# Mutating an antibody Fv against a YbhB/YbcL family protein

The target was a bacterial YbhB/YbcL family Raf kinase inhibitor-like protein.

Target sequence: MTISSPAFQHNQSIPPKYTCDGANINPPLTISDVPEDGKSLVLIHDDPDAPVGLWIHWLLWNIDPKTTEIPENSIPKGAVEGTTSWKRTGYGGPCPPDGQHRYFFKLYTLDTKLDLPASTEKDELETAMKDSILAKAELIGLYKRR

Starting Fv, numbered sequentially along each chain: VH: QVQLQESGPGLVKPSETLSLTCTVSGFSVSKDYWHWVRQAPGKGLEWLGVIKDDGMTYYNTPFTSRLTISVDTSKNQFSLKLSSVTAADTAVYYCARTDNDIQYHWGQGTLVTVSS VL: EIVLTQSPDFQSVTPKEKVTITCRASQSVEFILHWYQQKPDQSPKLLIKHANELQSGIPSRFSGSGSGTDFTLTINSLEAEDAATYYCQQSYQRPLTFGQGTKLEIK

In silico complex, binder last:
Amino acid sequence: MTISSPAFQHNQSIPPKYTCDGANINPPLTISDVPEDGKSLVLIHDDPDAPVGLWIHWLLWNIDPKTTEIPENSIPKGAVEGTTSWKRTGYGGPCPPDGQHRYFFKLYTLDTKLDLPASTEKDELETAMKDSILAKAELIGLYKRR
Amino acid sequence: QVQLQESGPGLVKPSETLSLTCTVSGFSVSKDYWHWVRQAPGKGLEWLGVIKDDGMTYYNTPFTSRLTISVDTSKNQFSLKLSSVTAADTAVYYCARTDNDIQYHWGQGTLVTVSS
Amino acid sequence: EIVLTQSPDFQSVTPKEKVTITCRASQSVEFILHWYQQKPDQSPKLLIKHANELQSGIPSRFSGSGSGTDFTLTINSLEAEDAATYYCQQSYQRPLTFGQGTKLEIK
């Protein structure tokens, strides 16, 4: 299973359009080679370089396992957006206060769907996923404020 | 060069409020992340909390009802108030800055003793 | 909260030996675990971030490995100056937590 973006290469800079310095919308994402027995996908977008603890930028679950593309500024059909570290739902782009941070798009294939409300945060989501993960993939983008 | 210096009373009575100030020089307190960490004598490090550049605070769970971290930009300082202290709060208190690199830039530490 | 358990609590070592310190997390922290050295009467010093990223100015005899729940700090060919207490710390989840520490003393 792989996750990539037509807008930036793995370990390369995220265009400002998808950050707090631009339109602050999710980048386009491409998904391939999802396990055939997958029932849903989960996407977690986070910043491990945040010194206040892992910063959650976007949470999505119940993405259709046949999804091959997520267009920019969009939510996959049937998906639920969870509550981020800003205590709101929806994508929040890279906005490091200083220096360059790594921004992960982590994709998981589950053997089940999840019955979780939009108020769910990352820790509850991970607990619900724990014994259901079939595959994992990641895409890393870099961003430094200008 | 960024320097951090803790100041405040070295002795606090039980049930009172422990109040410390960290004076920052060489950098603006309105940027980056500002932590308090403590270490009881002969014990390990305990993270107390942090204030972000946008004013949001995060506190360690046992301290959420007793701890306040705040910033005074006019004095380039940040502070800690810990209410209802007991002998268990006796420790060396460190203020610290982190930037984007998870590198703590520590103050020198100050011993606060909670005793009758 | 995530509890970090270090082993051993204390070790008496001779120079030039290989020393291994372990840190076990109560749940996965992925790779978001850091190692600190603290000498007596000094503030802690970051040695390794994100499990295996050696910090600038830290001797190459220090290395880190692991992911998920099990992590190791290794000192190849211990120097006398390495006598200190070593802490692991996670920044995967708030609250940030430290391990209880491992004290190394020179024989």
């Amino acid at each position: 299973m792989t996750i990539s973006s037509p807008a930036f290469q793995h370990n390369q800079s995220i265009p400002p359009k998808y950050t707090c310095d631009g339109a602050n919308i999710n980048p386009p994402l491409t998904i391939s080679d999802v396990p055939e027995d997958g029932k849903s996908l989960v996407l977690i977008h986070d910043d491990p370089d945040a010194p206040v603890g892992l910063w959650i930028h976007w949470l999505l679950w119940n993405i259709d396992p046949k999804t091959t593309e997520i267009p920019e500024n969009s939510i996959p059909k049937g998906a639920v957006e969870g509550t981020t570290s800003w205590k709101r739902t929806g994508y929040g782009g890279p906005c490091p206060p200083d220096g360059q941070h790594r921004y992960f798009f982590k994709l998981y294939t589950l053997d089940t769907k999840l019955d979780l409300p939009a108020s769910t945060e990352k820790d509850e989501l991970e607990t619900a996923m724990k014994d259901s993960i079939l595959a994992k993939a990641e895409l890393i983008g870099l961003y430094k404020r200008r | 060069q960024v320097q951090l210096q803790e100041s405040g009373p070295g002795l606090v009575k039980p049930s009172e409020t422990l109040s410390l100030t960290c004076t920052v020089s060489g950098f603006s307190v309105s940027k980056d992340y500002w932590h308090w960490v403590r270490q009881a004598p002969g014990k390990g490090l305990e993270w107390l909390g942090v204030i972000k550049d946008d004013g949001m605070t995060y506190y360690n769970t046992p301290f959420t009802s007793r701890l306040t971290i705040s910033v005074d930009t006019s004095k380039n300082q940040f502070s800690l108030k810990l209410s209802s202290v007991t002998a268990a709060d006796t420790a060396v208190y460190y203020c610290a800055r982190t930037d984007n690199d998870i590198q703590y830039h520590w103050g020198q530490g100050t011993l606060v003793t909670v005793s009758s | 909260e995530i509890v970090l358990t270090q082993s051993p609590d204390f070790q008496s070592v001779t120079p030039k030996e290989k020393v291994t310190i372990t840190c076990r997390a109560s749940q996965s922290v992925e790779f978001i675990l850091h190692w600190y050295q603290q000498k007596p009467d000094q503030s802690p010093k970051l040695l390794i971030k994100h499990a295996n990223e050696l910090q600038s100015g830290i001797p190459s005899r220090f290395s880190g490995s692991g992911s998920g729940t099990d992590f190791t700090l290794t000192i190849n060919s211990l120097e006398a100056e390495d006598a200190a207490t070593y802490y692991c710390q996670q920044s995967y989840q708030r609250p940030l937590t430290f391990g209880q520490g491992t004290k190394l003393e020179i024989k």

All structures and binding changes described here are a computational model's predictions, not experimental observations.

## Step 1: heavy Y33→I

Per the model, heavy Y33→I probably lowered affinity sharply, so the starting design remained the incumbent. In CDR-H1, the tyrosine had rested against target P51, V52 and P97. The variant could not be placed reliably on the target. A broad aromatic ring suits proline surfaces, and isoleucine plausibly covered too little of this patch.

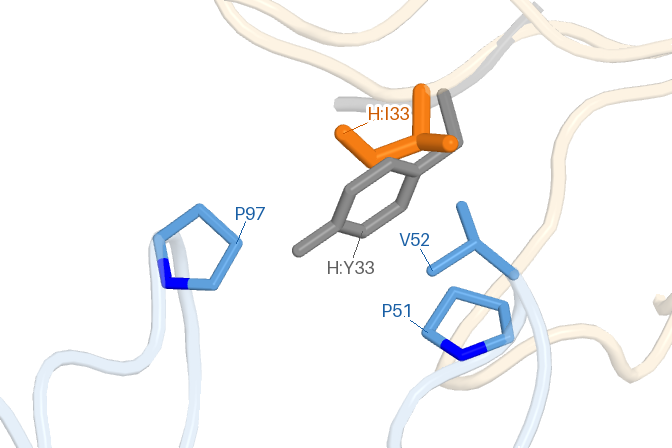
Heavy Y33→I laid onto the incumbent's pose, with the old side chain gray, the new one orange, and target P51, V52 and P97 blue. Only one of the repeated predictions is pictured each time, with dashes for its possible hydrogen bonds; the text follows the consensus of the predictions, so the two can differ.

## Step 2: heavy H35→V

With heavy H35→V, predicted binding fell steeply, and the mutation was dropped. This CDR-H1 histidine had only grazed target P51, and the variant's placement was uncertain. So faint a contact does not explain the loss; the histidine may have supported the neighboring loops.

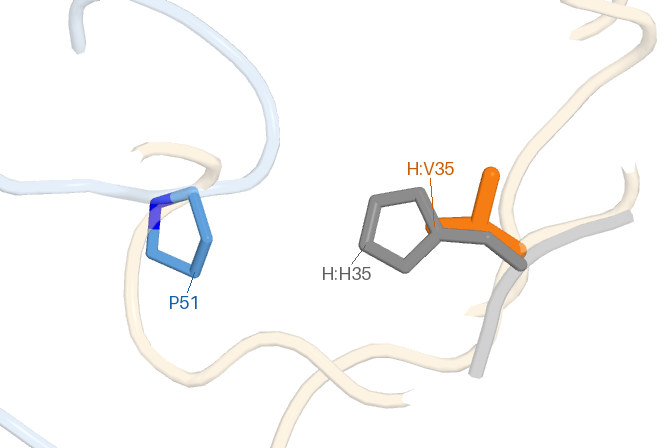
Heavy H35→V laid onto the incumbent's pose beside target P51.

## Step 3: light Q93→S

After light Q93→S, the binder was predicted to hold the target far more tightly, and it became the incumbent. In CDR-L3, glutamine had both pressed against target D123 and hydrogen-bonded to it. Serine kept the bond with less bulk.

Elsewhere, heavy M56 gained contact with target W86, while light H50 lost its hydrogen bond to target R102 and light Y92 lost packing and a hydrogen bond with target K122. The shorter donor may have let the Fv settle better, though these exchanges do not readily explain so large a gain.

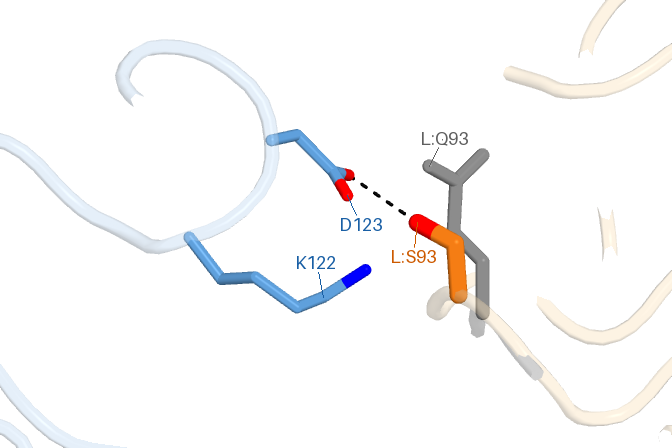
Light Q93→S with target K122 and D123.

## Step 4: heavy T98→L

The model suggested that heavy T98→L lowered affinity, so threonine stayed. Both side chains met target P51 from CDR-H3. Light F31 gained contact with target F104, as did light Y92 with target K122, but heavy I102 came away from target D49. The longer leucine may have nudged its own loop out of place.

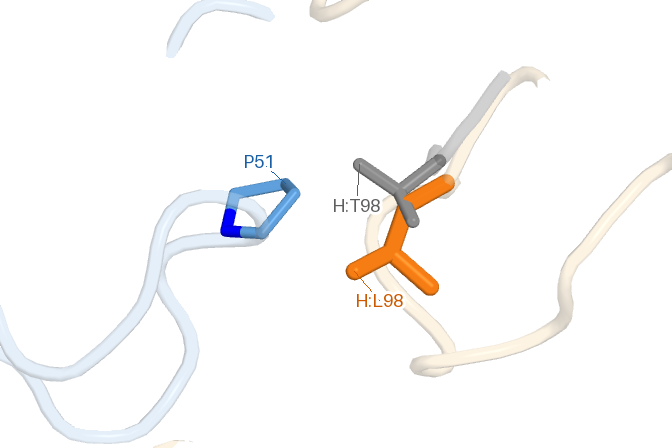
Heavy T98→L beside target P51.

## Step 5: heavy Y58→N + heavy N100→L

For heavy Y58→N + heavy N100→L, computed binding went far down, and neither was kept. Heavy Y58 in CDR-H2 had lain against target W55 and K87 and hydrogen-bonded to the target S85 backbone. Heavy N100 in CDR-H3 had bonded to target H101 and the backbone of target D98.

No dependable complex emerged for the variant. Asparagine lacks the ring and leucine lacks the hydrogen-bonding amide, so either mutation, or both, could have been responsible.

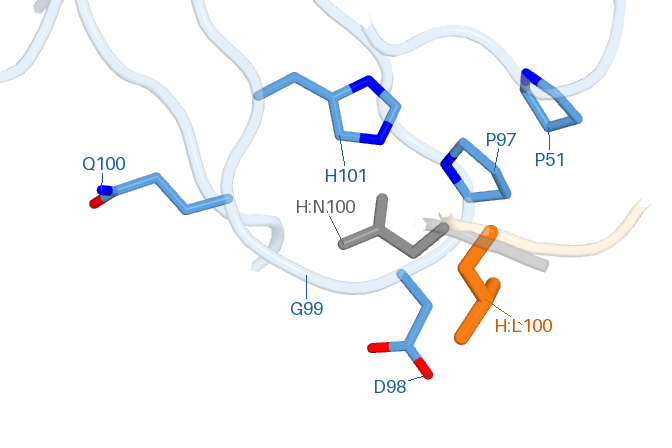
Heavy N100→L among target P51, P97, D98, G99, Q100 and H101.

## Step 6: heavy T98→V

After heavy T98→V, the modelled grip was tighter than the incumbent's, and the mutation was carried forward. Valine preserved the contact with target P51. Light F31 picked up target F104, while light H50 met target D49 and regained its hydrogen bond to target R102.

Valine has nearly threonine's shape, with a methyl replacing the hydroxyl. Read alongside leucine's result, this suggested a site that favored a nonpolar side chain only if it was compact.

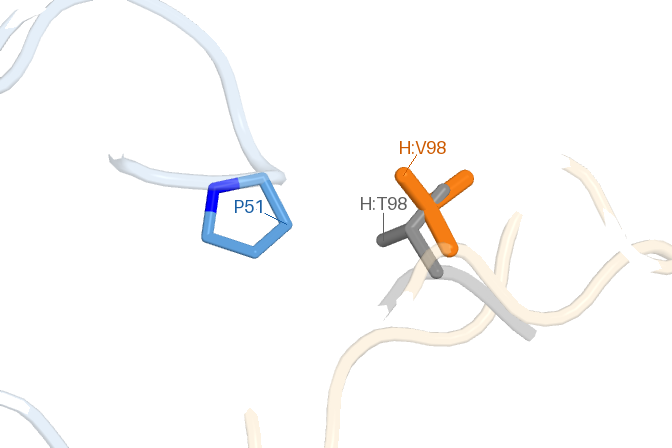
Heavy T98→V beside target P51.

## Step 7: light Y92→R

According to the model, light Y92→R probably cost a great deal of affinity, and it was discarded. This CDR-L3 tyrosine had leaned on target L54 and E126, with a hydrogen bond to the latter and a backbone hydrogen bond involving target K122. The variant had no trustworthy placement. Although arginine can pair with glutamate, it may have replaced the ring poorly while bringing positive charge near the target's lysines.

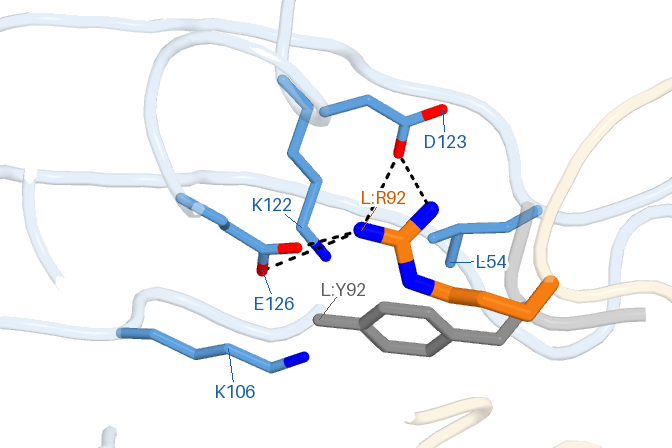
Light Y92→R with target L54, K106, K122, D123 and E126.

## Step 8: heavy Y33→K

With heavy Y33→K, predicted binding dropped heavily, leaving the incumbent in place. The ring had still covered target P51, V52 and P97, and the model could not settle on a complex with lysine there. As with isoleucine, losing the flat surface was a likely cause, perhaps compounded by placing a charge on a nonpolar patch.

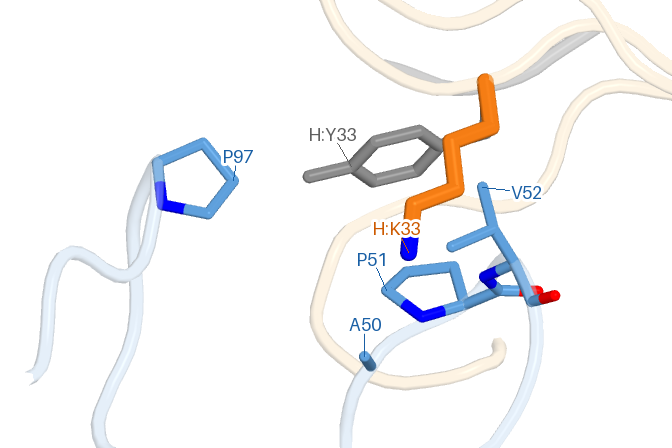
Heavy Y33→K laid onto the incumbent's pose near target A50, P51, V52 and P97.

## Step 9: light H50→K

After light H50→K, the binder was expected to hold on far more loosely than the incumbent, so histidine stayed. From CDR-L2, it had touched target D49 and hydrogen-bonded to target R102 and the target P48 backbone.

Lysine instead formed a salt bridge with target D49 but sat close to the positive target R102. Heavy M56 also gained contact with target W55. Repulsion and lost hydrogen bonds probably outweighed these gains: a salt bridge has to be judged together with the charges around it.

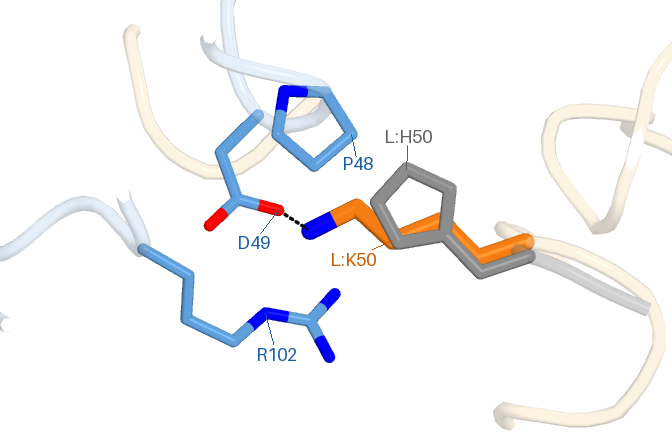
Light H50→K with target P48, D49 and R102.

## Step 10: heavy M56→Y

Per the model, heavy M56→Y probably left affinity about the same, and it was not adopted. In CDR-H2, methionine had touched target W86, whereas tyrosine lay against target W55. Light R94 gained contact with that same W55 as heavy K52 lost it, and heavy Y33 lost its packing against target P51 and P97. The gains and losses apparently cancelled.

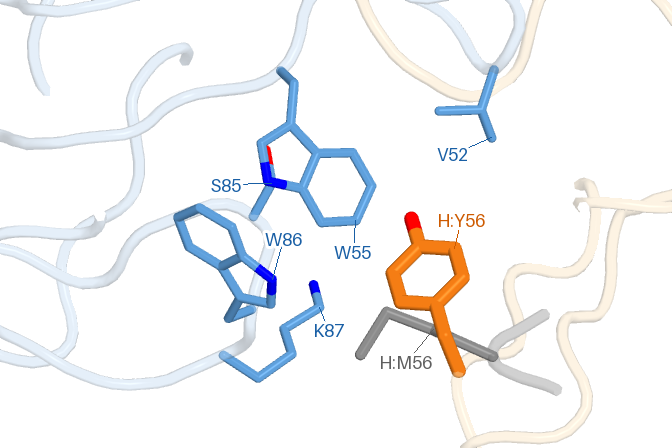
Heavy M56→Y among target V52, W55, S85, W86 and K87.

## Step 11: light L96→R

For light L96→R, computed binding went sharply down, and leucine was retained. This CDR-L3 residue had only brushed target V52 and G53, and the variant's position could not be established. Those contacts alone do not explain the drop, but a long, charged side chain may have found neither room nor a partner there.

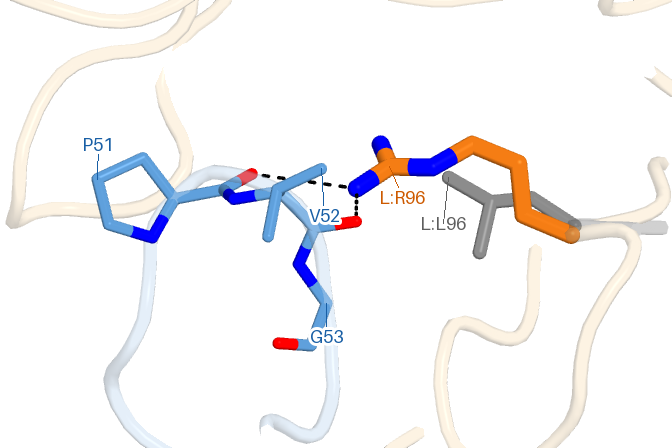
Light L96→R near target P51, V52 and G53.

## Step 12: heavy Y58→F + light S91→G

After heavy Y58→F + light S91→G, the predicted hold was tighter, and the double mutant became the incumbent. Phenylalanine kept the ring against target W55 while giving up the hydrogen bond to the target S85 backbone. In CDR-L3, glycine preserved serine's backbone-to-backbone bond with target L54, which requires no side chain. Light R94 also gained contact with target W55.

Both hydroxyls therefore seemed dispensable, but neither mutation could be credited separately.

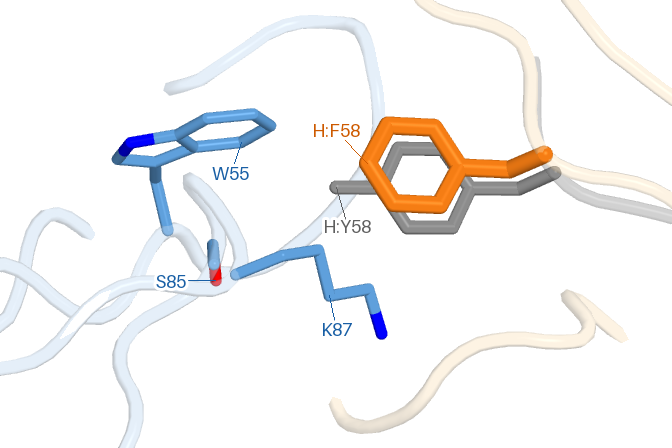
Heavy Y58→F with target W55, S85 and K87.

## Step 13: heavy V98→D + light H50→Y

The model indicated that heavy V98→D + light H50→Y greatly reduced affinity, and the pair was set aside. Valine had rested on target P51, while histidine had touched target D49 and bonded to the target P48 backbone. The new complex was too uncertain to interpret. Aspartate may have buried a charge against proline, and tyrosine may have crowded its site, but their effects were not separable.

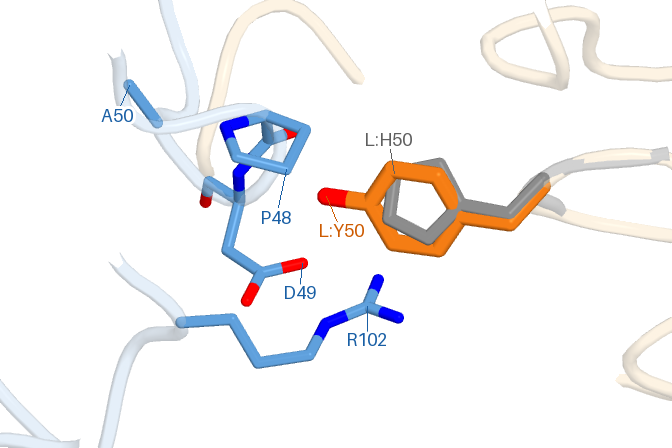
Light H50→Y laid onto the incumbent's pose near target P48, D49, A50 and R102.

## Step 14: heavy K52→L

With heavy K52→L, predicted binding stayed roughly put, and the incumbent stood. Lysine in CDR-H2 had lain along target W55; leucine did likewise and also reached target V52. This suggested that lysine's hydrocarbon stem mattered more than its charge, and that an added contact need not bring a benefit.

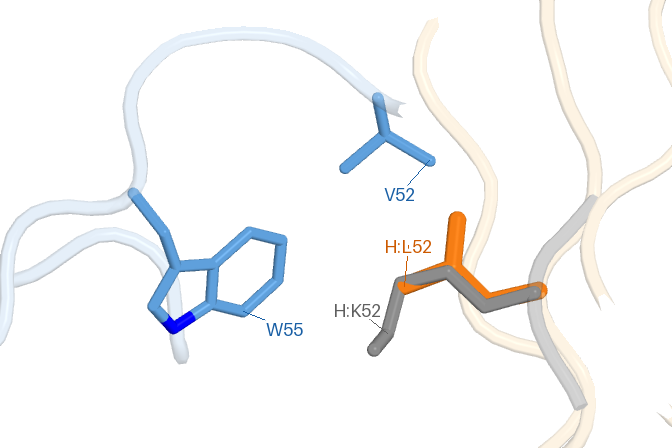
Heavy K52→L beside target V52 and W55.

## Step 15: light G91→A

After light G91→A, the binder was computed to hold on about as tightly as the incumbent, so glycine stayed. The backbone bond to target L54 persisted. Serine, glycine and alanine had all supported it, consistent with a position that worked mainly through its backbone.

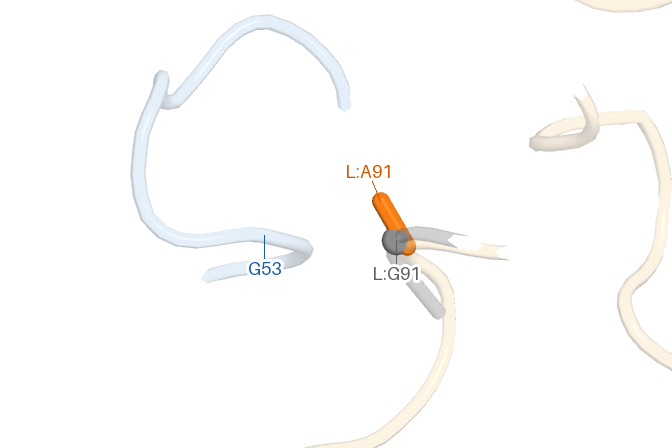
Light G91→A beside target G53.

## Step 16: heavy Y33→I + light R94→N

Per the model, heavy Y33→I + light R94→N probably lowered affinity, and neither was kept. Isoleucine retained target P51 but lost target V52 and P97. In CDR-L3, arginine had lain against target W55 and hydrogen-bonded to target S85 and the backbone of target V52, G53 and L54. Asparagine merely skimmed target V52 and D123, while heavy F58 gained contact with target V52.

Both replacements probably lacked reach. The contacts do not explain why this loss was milder than with heavy Y33→I alone, which had been tested on a different incumbent.

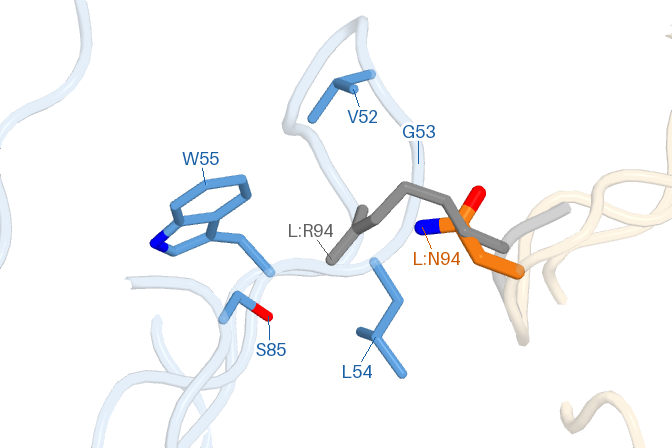
Light R94→N with target V52, G53, L54, W55 and S85.

## The resulting design

The best design came from step 12 and carried heavy Y58→F + heavy T98→V + light S91→G + light Q93→S. It was predicted to bind far better than the start, with a confidently modelled interface.

Final sequence: VH: QVQLQESGPGLVKPSETLSLTCTVSGFSVSKDYWHWVRQAPGKGLEWLGVIKDDGMTFYNTPFTSRLTISVDTSKNQFSLKLSSVTAADTAVYYCARVDNDIQYHWGQGTLVTVSS VL: EIVLTQSPDFQSVTPKEKVTITCRASQSVEFILHWYQQKPDQSPKLLIKHANELQSGIPSRFSGSGSGTDFTLTINSLEAEDAATYYCQQGYSRPLTFGQGTKLEIK

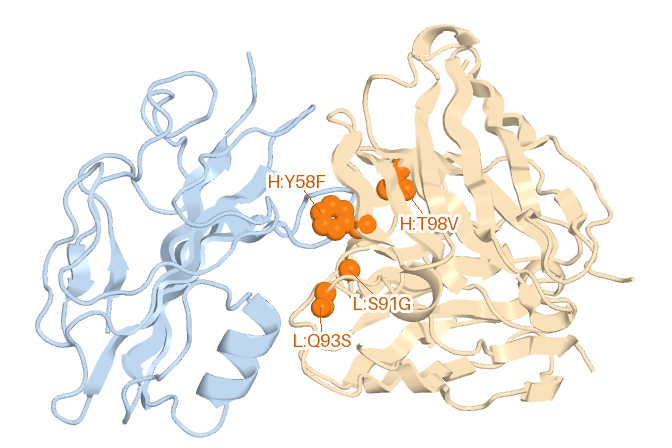
The whole final complex, with the target pale blue, the binder pale orange, and side chains that differ from the start as orange spheres.

## What this target wanted from a binder

The predicted interface centered on the largely nonpolar target stretch from P48 to W55. The predictions favored covering it with aromatic rings at heavy 33 and, less certainly, heavy 58, plus a compact nonpolar residue at heavy 98. Light F31 and I32 added packing but were never varied.

For hydrogen bonding, they favored a short donor at light 93, tyrosine at light 92, histidine at light 50 and a small residue presenting its backbone at light 91. Light R94 and heavy N100 also looked worth keeping for their bonds to the target backbone, though neither was mutated alone. Heavy 52 and 56 tolerated the alternatives tried.

The predictions disfavored removing the heavy 33 ring, lengthening heavy 98, and introducing positive charge at heavy 33 or light 50, 92 or 96. They also argued against treating heavy H35 and light L96 as free to change simply because they made little contact with the target.